Client: What chemical problem does this site pose for a binder?

Consultant: It combines a helix bearing acidic, polar and hydrophobic side chains with a strand where arginines sit beside isoleucines. Covering such a surface displaces water, which is favorable around hydrocarbon but costly around any polar group left without a partner. The target is a histidine kinase/HSP90-like ATPase domain-containing protein from Actinomycetota.

Client: Here is the target sequence: MTGADQQDTITLRLPPSRAFADLSRVGLAALLRIHRIDPGDIGDLATSVHEIAREMTGGGSEVVVEFRITDTEIVVDLTGDGRTIRISSPRA

And here is the starting binder, a nanobody: QLQLVESGGGLVQAGGSMRLSCAASRNQADDSMGWHRQAPGKQRELVAKILRTLITIADSVKGRFTISRDNTKNTVYLQMNSLKVEDTAVYYCAASDYALNKDYWGQGTQVTVSS

Here is the predicted structure of the unmutated complex.
Amino acid sequence: MTGADQQDTITLRLPPSRAFADLSRVGLAALLRIHRIDPGDIGDLATSVHEIAREMTGGGSEVVVEFRITDTEIVVDLTGDGRTIRISSPRA
Amino acid sequence: QLQLVESGGGLVQAGGSMRLSCAASRNQADDSMGWHRQAPGKQRELVAKILRTLITIADSVKGRFTISRDNTKNTVYLQMNSLKVEDTAVYYCAASDYALNKDYWGQGTQVTVSS
């Protein structure tokens, strides 16, 4: 155990089309609302998640977006075509 | 006009450590800065970048590489630990200016990891 493994995780599977990249932003917004995090405090995160999702869905592979919130950070993992990019932002 | 100057590359044994630096010619505190790499015969790939407190990092280097920024020196650093032969590549410093929708690149610095 890496200490407390209690964390909310939401997973989205995006088809390989840029038309679906915006769903990653919607998923992030939903998770933030559940944790009562002000979306204005993480605009850079939302922008970066969208940018990476758009690039990866244009590559012809399904993109799996995993959102995790811990006590200290918000983490987004984007996986496509055998590669994973992690975006993280500290909380508070 | 933005200039990026990399330093710190060279030869290192597998398992070793190396720190890359990239100095920007002007303040980049509100823009992203980071590192890409290109190994022979492969496409250039994102390694890590930093935008204010936001960290983006490739899974292949997660836990081994750390990016940091000193805004008083307009410099971004890439600390590379537990280096592997597959980390051998030319590492490019990159900066994105979101207001101009323009990316800037350094000349690149060779990192060679020998077994």

Consultant: We number each chain sequentially, without an antibody numbering scheme. The structures and the changes in binding are all computed, and none is confirmed by measurement. Each round compares a substitution with the parent, meaning the best design so far.

Client: What would you expect from T56V, in the binder's CDR2 loop?

Consultant: Expect weaker binding, likely. Valine keeps threonine's branched shape but replaces its hydroxyl with a methyl group. Neither the starting design nor this variant can be placed reliably on the target, so no particular contact explains the loss. Threonine stays.

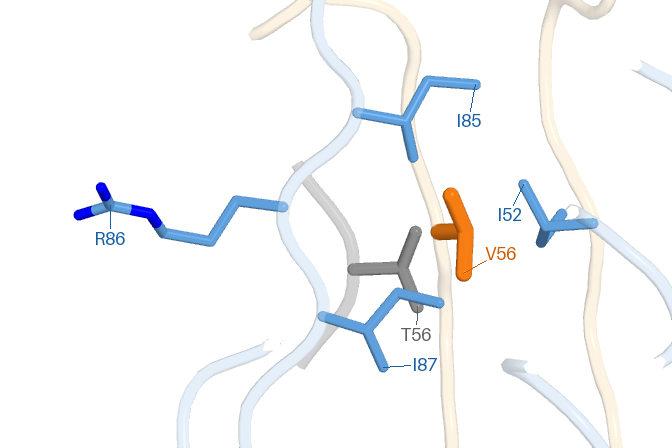
T56V is shown with the old side chain in gray, the new one in orange, and target residues I52, I85, R86 and I87 in blue. Each close-up shows one of several predicted models, with close polar atoms joined by dashes; a bond that most other predictions lack is treated as absent in the text.

Client: Is the T56I variant predicted to be the better binder?

Consultant: No, predicted worse. Isoleucine also removes the hydroxyl, and it adds bulk. The binding geometry is again uncertain, but the results with both hydrophobic replacements suggest that threonine's hydroxyl may be useful here. The parent is unchanged.

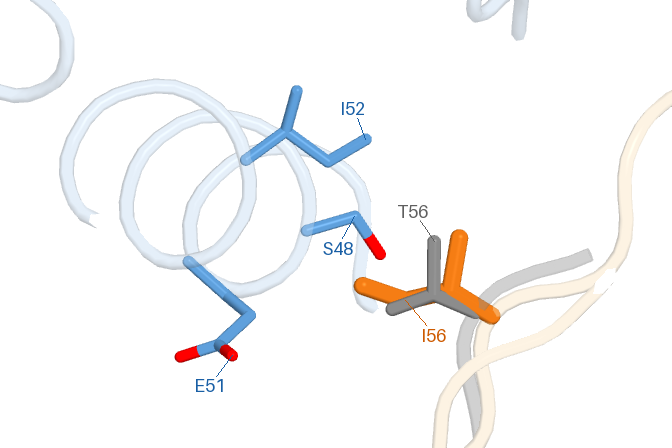
T56I is shown near target S48, E51 and I52, with the old binder laid onto the new pose.

Client: Say what L54G, in the same loop, does to the interaction.

Consultant: It loosens the predicted interaction. Glycine removes a hydrophobic side chain and makes the backbone more flexible. Either could be costly, but without a dependable model of the complex we cannot separate them. We keep the starting design.

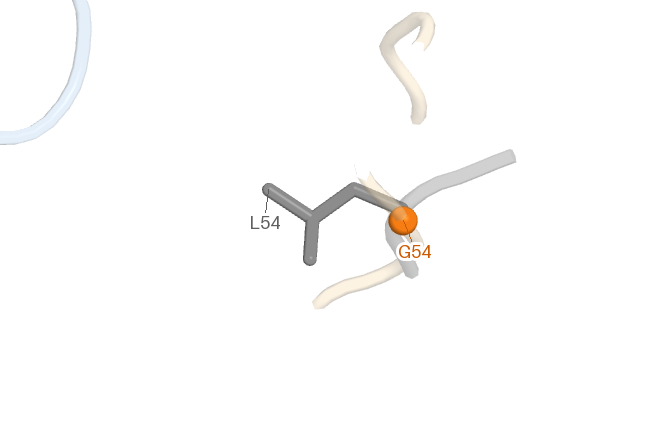
L54G is shown with the old binder laid onto the new pose and no target residue close enough to draw.

Client: True or false: S96R, in CDR3, would cost the binder some of its binding.

Consultant: False; it gains a great deal of predicted binding. The serine version has no well-defined placement, whereas this variant settles on the target with binder R96 forming a salt bridge to target E51, on the helix. Arginine supplies both reach and positive charge, which plausibly lets it anchor the binder at that carboxylate. S96R is carried forward.

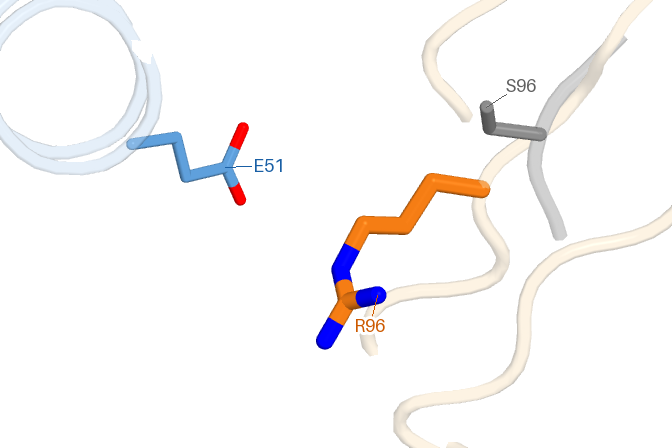
S96R is shown with target E51.

Client: What would you expect if A58H were applied to CDR2 of that new parent?

Consultant: Expect stronger binding, probably. The alanine only grazes target T84 and I85, while histidine rests against target R83 and I85 along the strand. Elsewhere, binder L46 loses its contact with target I85. The larger ring may cover the strand better, though this comparison alone cannot establish the cause. H58 joins R96 in the parent.

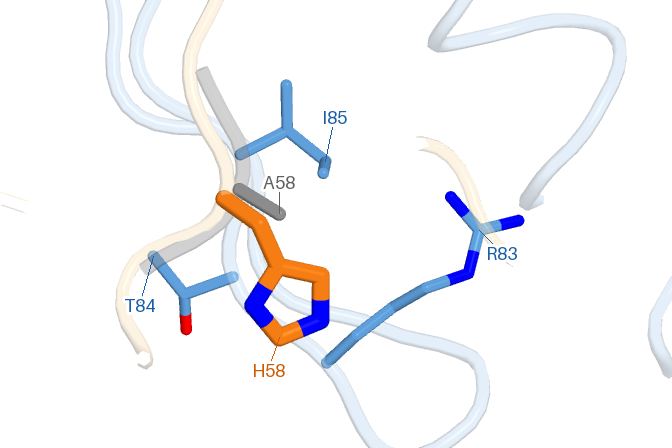
A58H is shown with target R83, T84 and I85.

Client: Is H58G predicted to improve on that?

Consultant: No, predicted comparable. Glycine gives up the ring's packing against target R83 and I85 and just brushes T84 and I85, while binder L46 regains target I85. This closely resembles the alanine arrangement, yet glycine keeps pace with histidine. The contacts therefore do not explain the ranking, and size alone cannot be the answer. H58 stays.

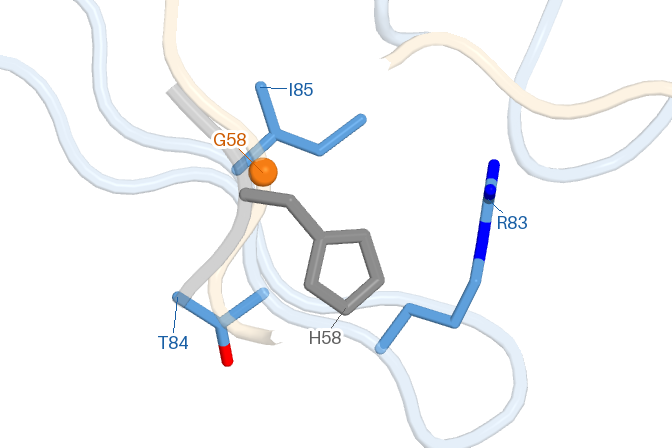
H58G is shown with target R83, T84 and I85.

Client: Say what I55Q, in CDR2, does to the interaction.

Consultant: It loosens it sharply in the prediction. In the parent, binder I55 makes a backbone-to-backbone hydrogen bond with target S88; with glutamine, the binder no longer has a reliable placement. Glutamine has the same backbone groups, so the effect is presumably indirect. Perhaps a hydrophobic side chain helps hold this stretch in shape for pairing with the strand. The parent keeps I55.

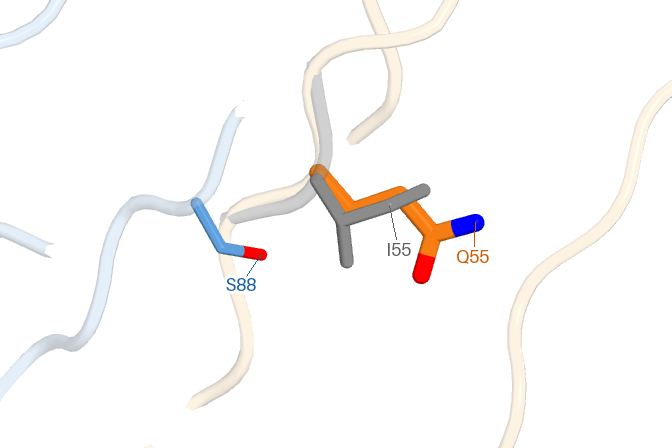
I55Q is shown near target S88, with the variant laid onto the earlier design's pose.

Client: True or false: L54V would cost some binding.

Consultant: False; the predicted gain is large. Leucine touches target D44 and L45 on the helix and I87 and S89 on the strand. Valine keeps only the helix contacts, but binder L51 now reaches target T47, and binder T56 reaches target I52. The shorter side chain seems to let the loop sit more snugly. Since glycine fares worse than leucine in the starting design, the likely preference is for a compact side chain that still offers some packing. V54 enters the parent.

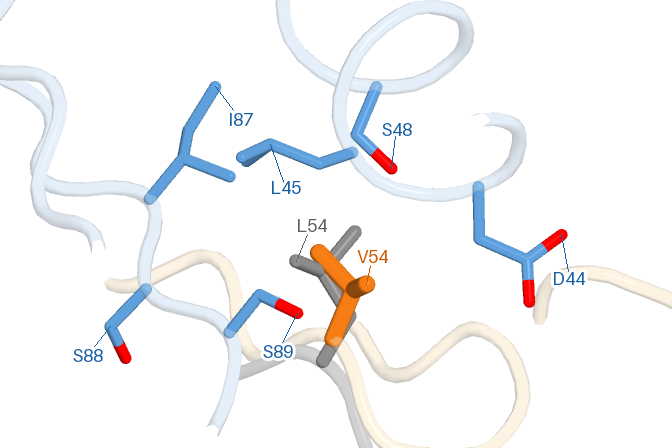
L54V is shown with target D44, L45, S48, I87, S88 and S89.

Client: What would you expect from H58L in this round?

Consultant: Expect roughly unchanged binding. In the current parent, histidine lies against target I85, and leucine does the same. That contact apparently needs neither an aromatic ring nor histidine's polar nitrogens. H58 remains.

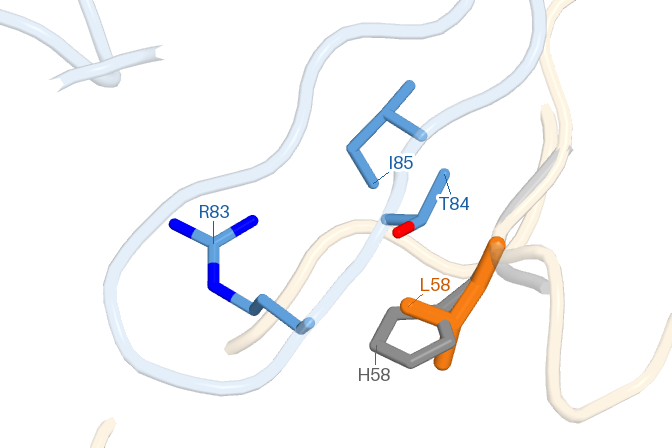
H58L is shown with target R83, T84 and I85.

Client: Is the variant with L51A, in CDR2, predicted to be the better binder?

Consultant: No, predicted worse. Leucine lies across target D44 and T47, while alanine hardly reaches D44. The hydrogen bond from binder Y98 to target E51 also disappears. I infer that leucine both covers the helix and helps support a neighboring CDR3 contact, so trimming it has effects beyond its own position. L51 is kept.

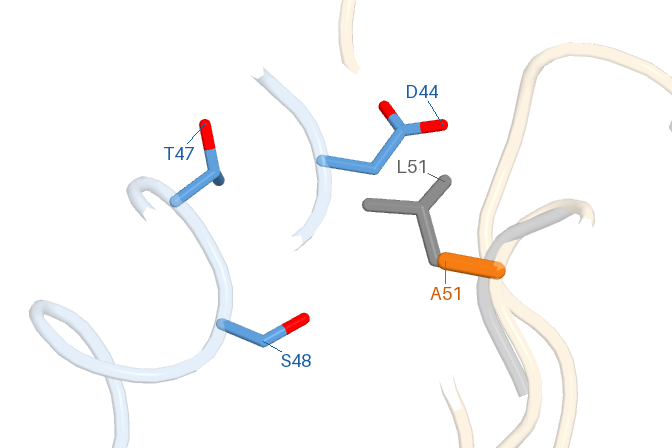
L51A is shown with target D44, T47 and S48.

Client: Say what T53N does to the interaction.

Consultant: Nothing notable; the modelled interaction holds. This CDR2 residue sits against target P90 whether it is threonine or asparagine. Both are small and polar, and their difference in shape seems unimportant at this end of the strand. The parent retains T53.

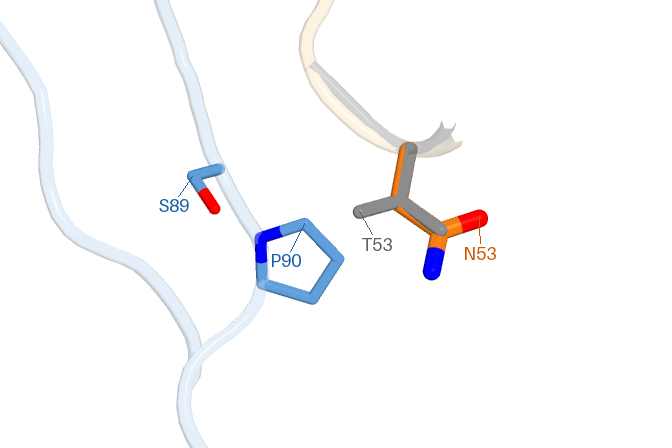
T53N is shown with target S89 and P90.

Client: True or false: I57E, also in CDR2, would cost some binding.

Consultant: False; binding is predicted to be retained. Both residues hydrogen-bond through their backbone to the backbone of target R86. You might expect glutamate to attract that arginine's side chain, but no salt bridge appears. A contact made by the main chain would explain why so large a chemical change is tolerated. I57 stays.

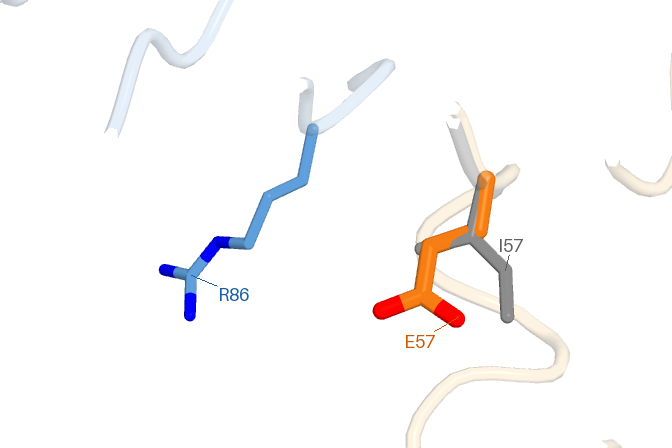
I57E is shown with target R86.

Client: What would you expect if R52K were applied to the binder?

Consultant: Expect about the same binding. The CDR2 arginine presses against target D44 and forms a salt bridge with it, and lysine preserves both interactions. A long, positively charged side chain appears sufficient, although this round does not tell us what removing the charge would do. R52 is retained.

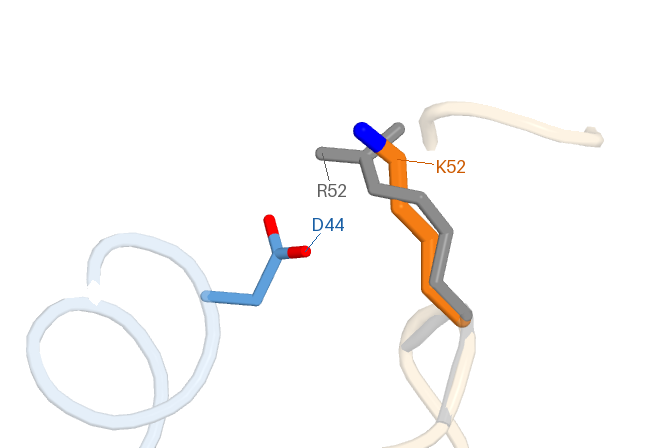
R52K is shown with target D44.

Client: Is T56G predicted to bind better than the parent?

Consultant: No, predicted worse. Threonine fits against target I52 on the helix and I87 on the strand, while glycine makes only glancing contact with target R86 and I87. Binder L46 picks up target I52 and binder H58 picks up target R83, but these apparently do not compensate. Together with valine and isoleucine in the starting design, this suggests that threonine's size and polarity both matter. T56 stays.

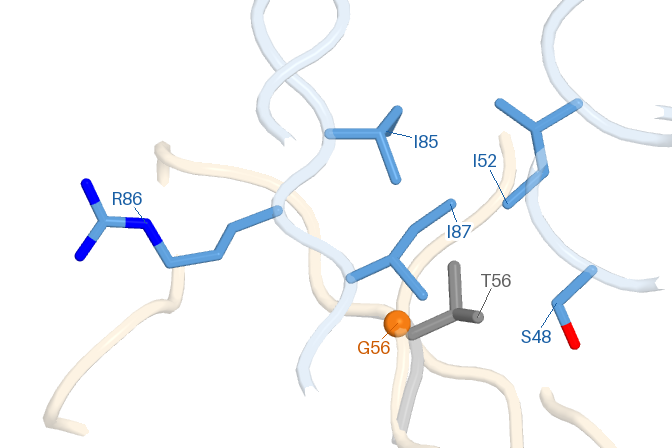
T56G is shown with target S48, I52, I85, R86 and I87.

Client: Say what L100A, in CDR3, does to the interaction.

Consultant: Nothing notable is predicted. Neither leucine nor alanine makes a persistent contact with the target here, so there is probably little to lose. Compare binder position 51, where the same truncation removes packing against the helix. The parent keeps L100.

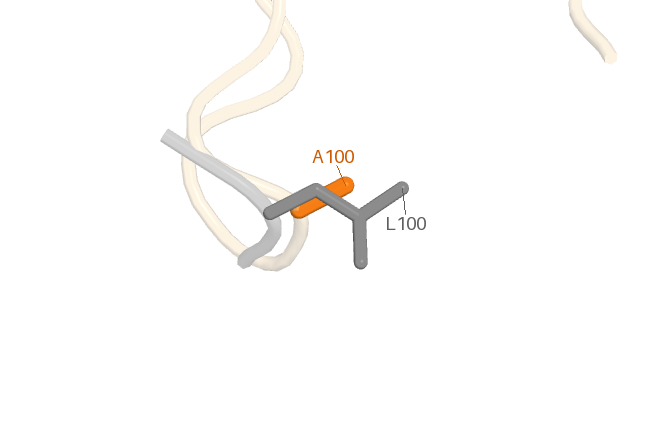
L100A is shown with no target residue close enough to draw.

Client: True or false: I55Y would cost the binder some of its binding.

Consultant: False; computed binding is retained. Tyrosine preserves the main-chain hydrogen bond that isoleucine makes with target S88. Despite its hydroxyl, it has a broad nonpolar ring, which may provide support that glutamine cannot. With no clear gain, I55 remains.

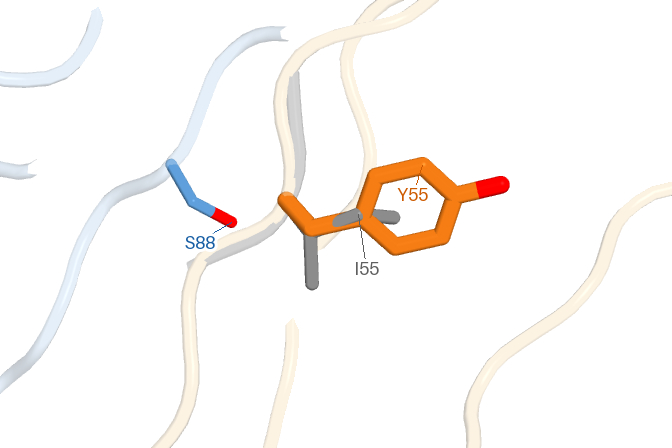
I55Y is shown with target S88.

Client: What would you expect from I55L?

Consultant: Expect roughly unchanged binding. The backbone pairing with target S88 survives again. Isoleucine, leucine and tyrosine differ in shape yet fare alike, so hydrophobic character seems the likeliest feature separating them from glutamine. The parent is unchanged.

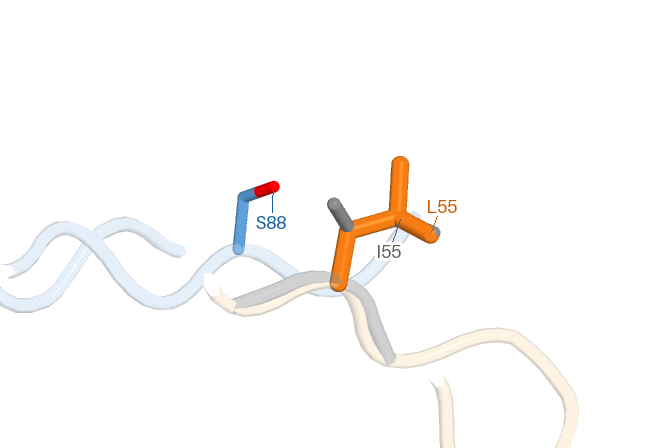
I55L is shown with target S88.

Client: Which design ranks highest overall?

Consultant: The one carrying S96R, A58H and L54V. It is predicted to bind far better than the start, and its interface is modelled with confidence. Its sequence is: QLQLVESGGGLVQAGGSMRLSCAASRNQADDSMGWHRQAPGKQRELVAKILRTVITIHDSVKGRFTISRDNTKNTVYLQMNSLKVEDTAVYYCAARDYALNKDYWGQGTQVTVSS

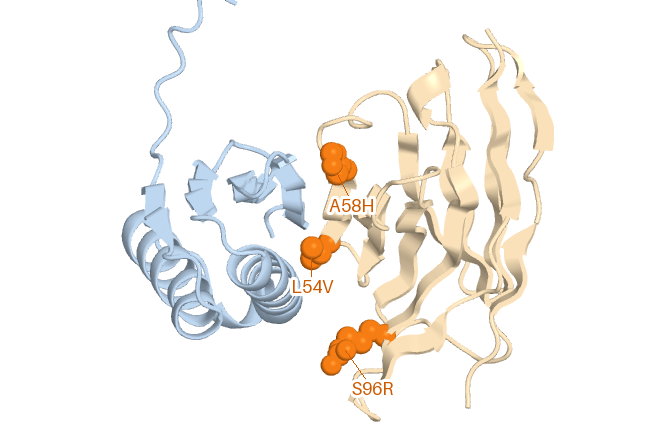
The final complex is shown with the target in pale blue, the binder in pale orange, and the side chains changed by L54V, A58H and S96R as orange spheres.

Client: So what does this target want from a binder?

Consultant: Along the helix, the predictions favor positive charges facing the acids. Binder R96 and K49 form salt bridges with target E51, and binder Y98 hydrogen-bonds to it while also covering target T47. Target D44 pairs with either arginine or lysine at binder position 52.

Beside those charges, they favor closely sized packing from CDR2: leucine at 51 against target D44 and T47, compact valine at 54 against target D44 and L45, and threonine at 56 between target I52 and I87.

Along the strand, they favor backbone pairing, from binder I55, I57 and framework D59 to target S88, R86 and T84 respectively. Binder position 55 appears to need a largely hydrophobic side chain, while 53, 57 and 100 tolerate the replacements tried. Histidine at 58 outranks alanine, though glycine and leucine do about as well as histidine. Binder K62 lies against the like-charged target R86, with an effect that no round examines.

In the binder, the predictions argue against serine at 96, alanine at 51, glycine or leucine at 54, glutamine at 55, and glycine, valine or isoleucine at 56.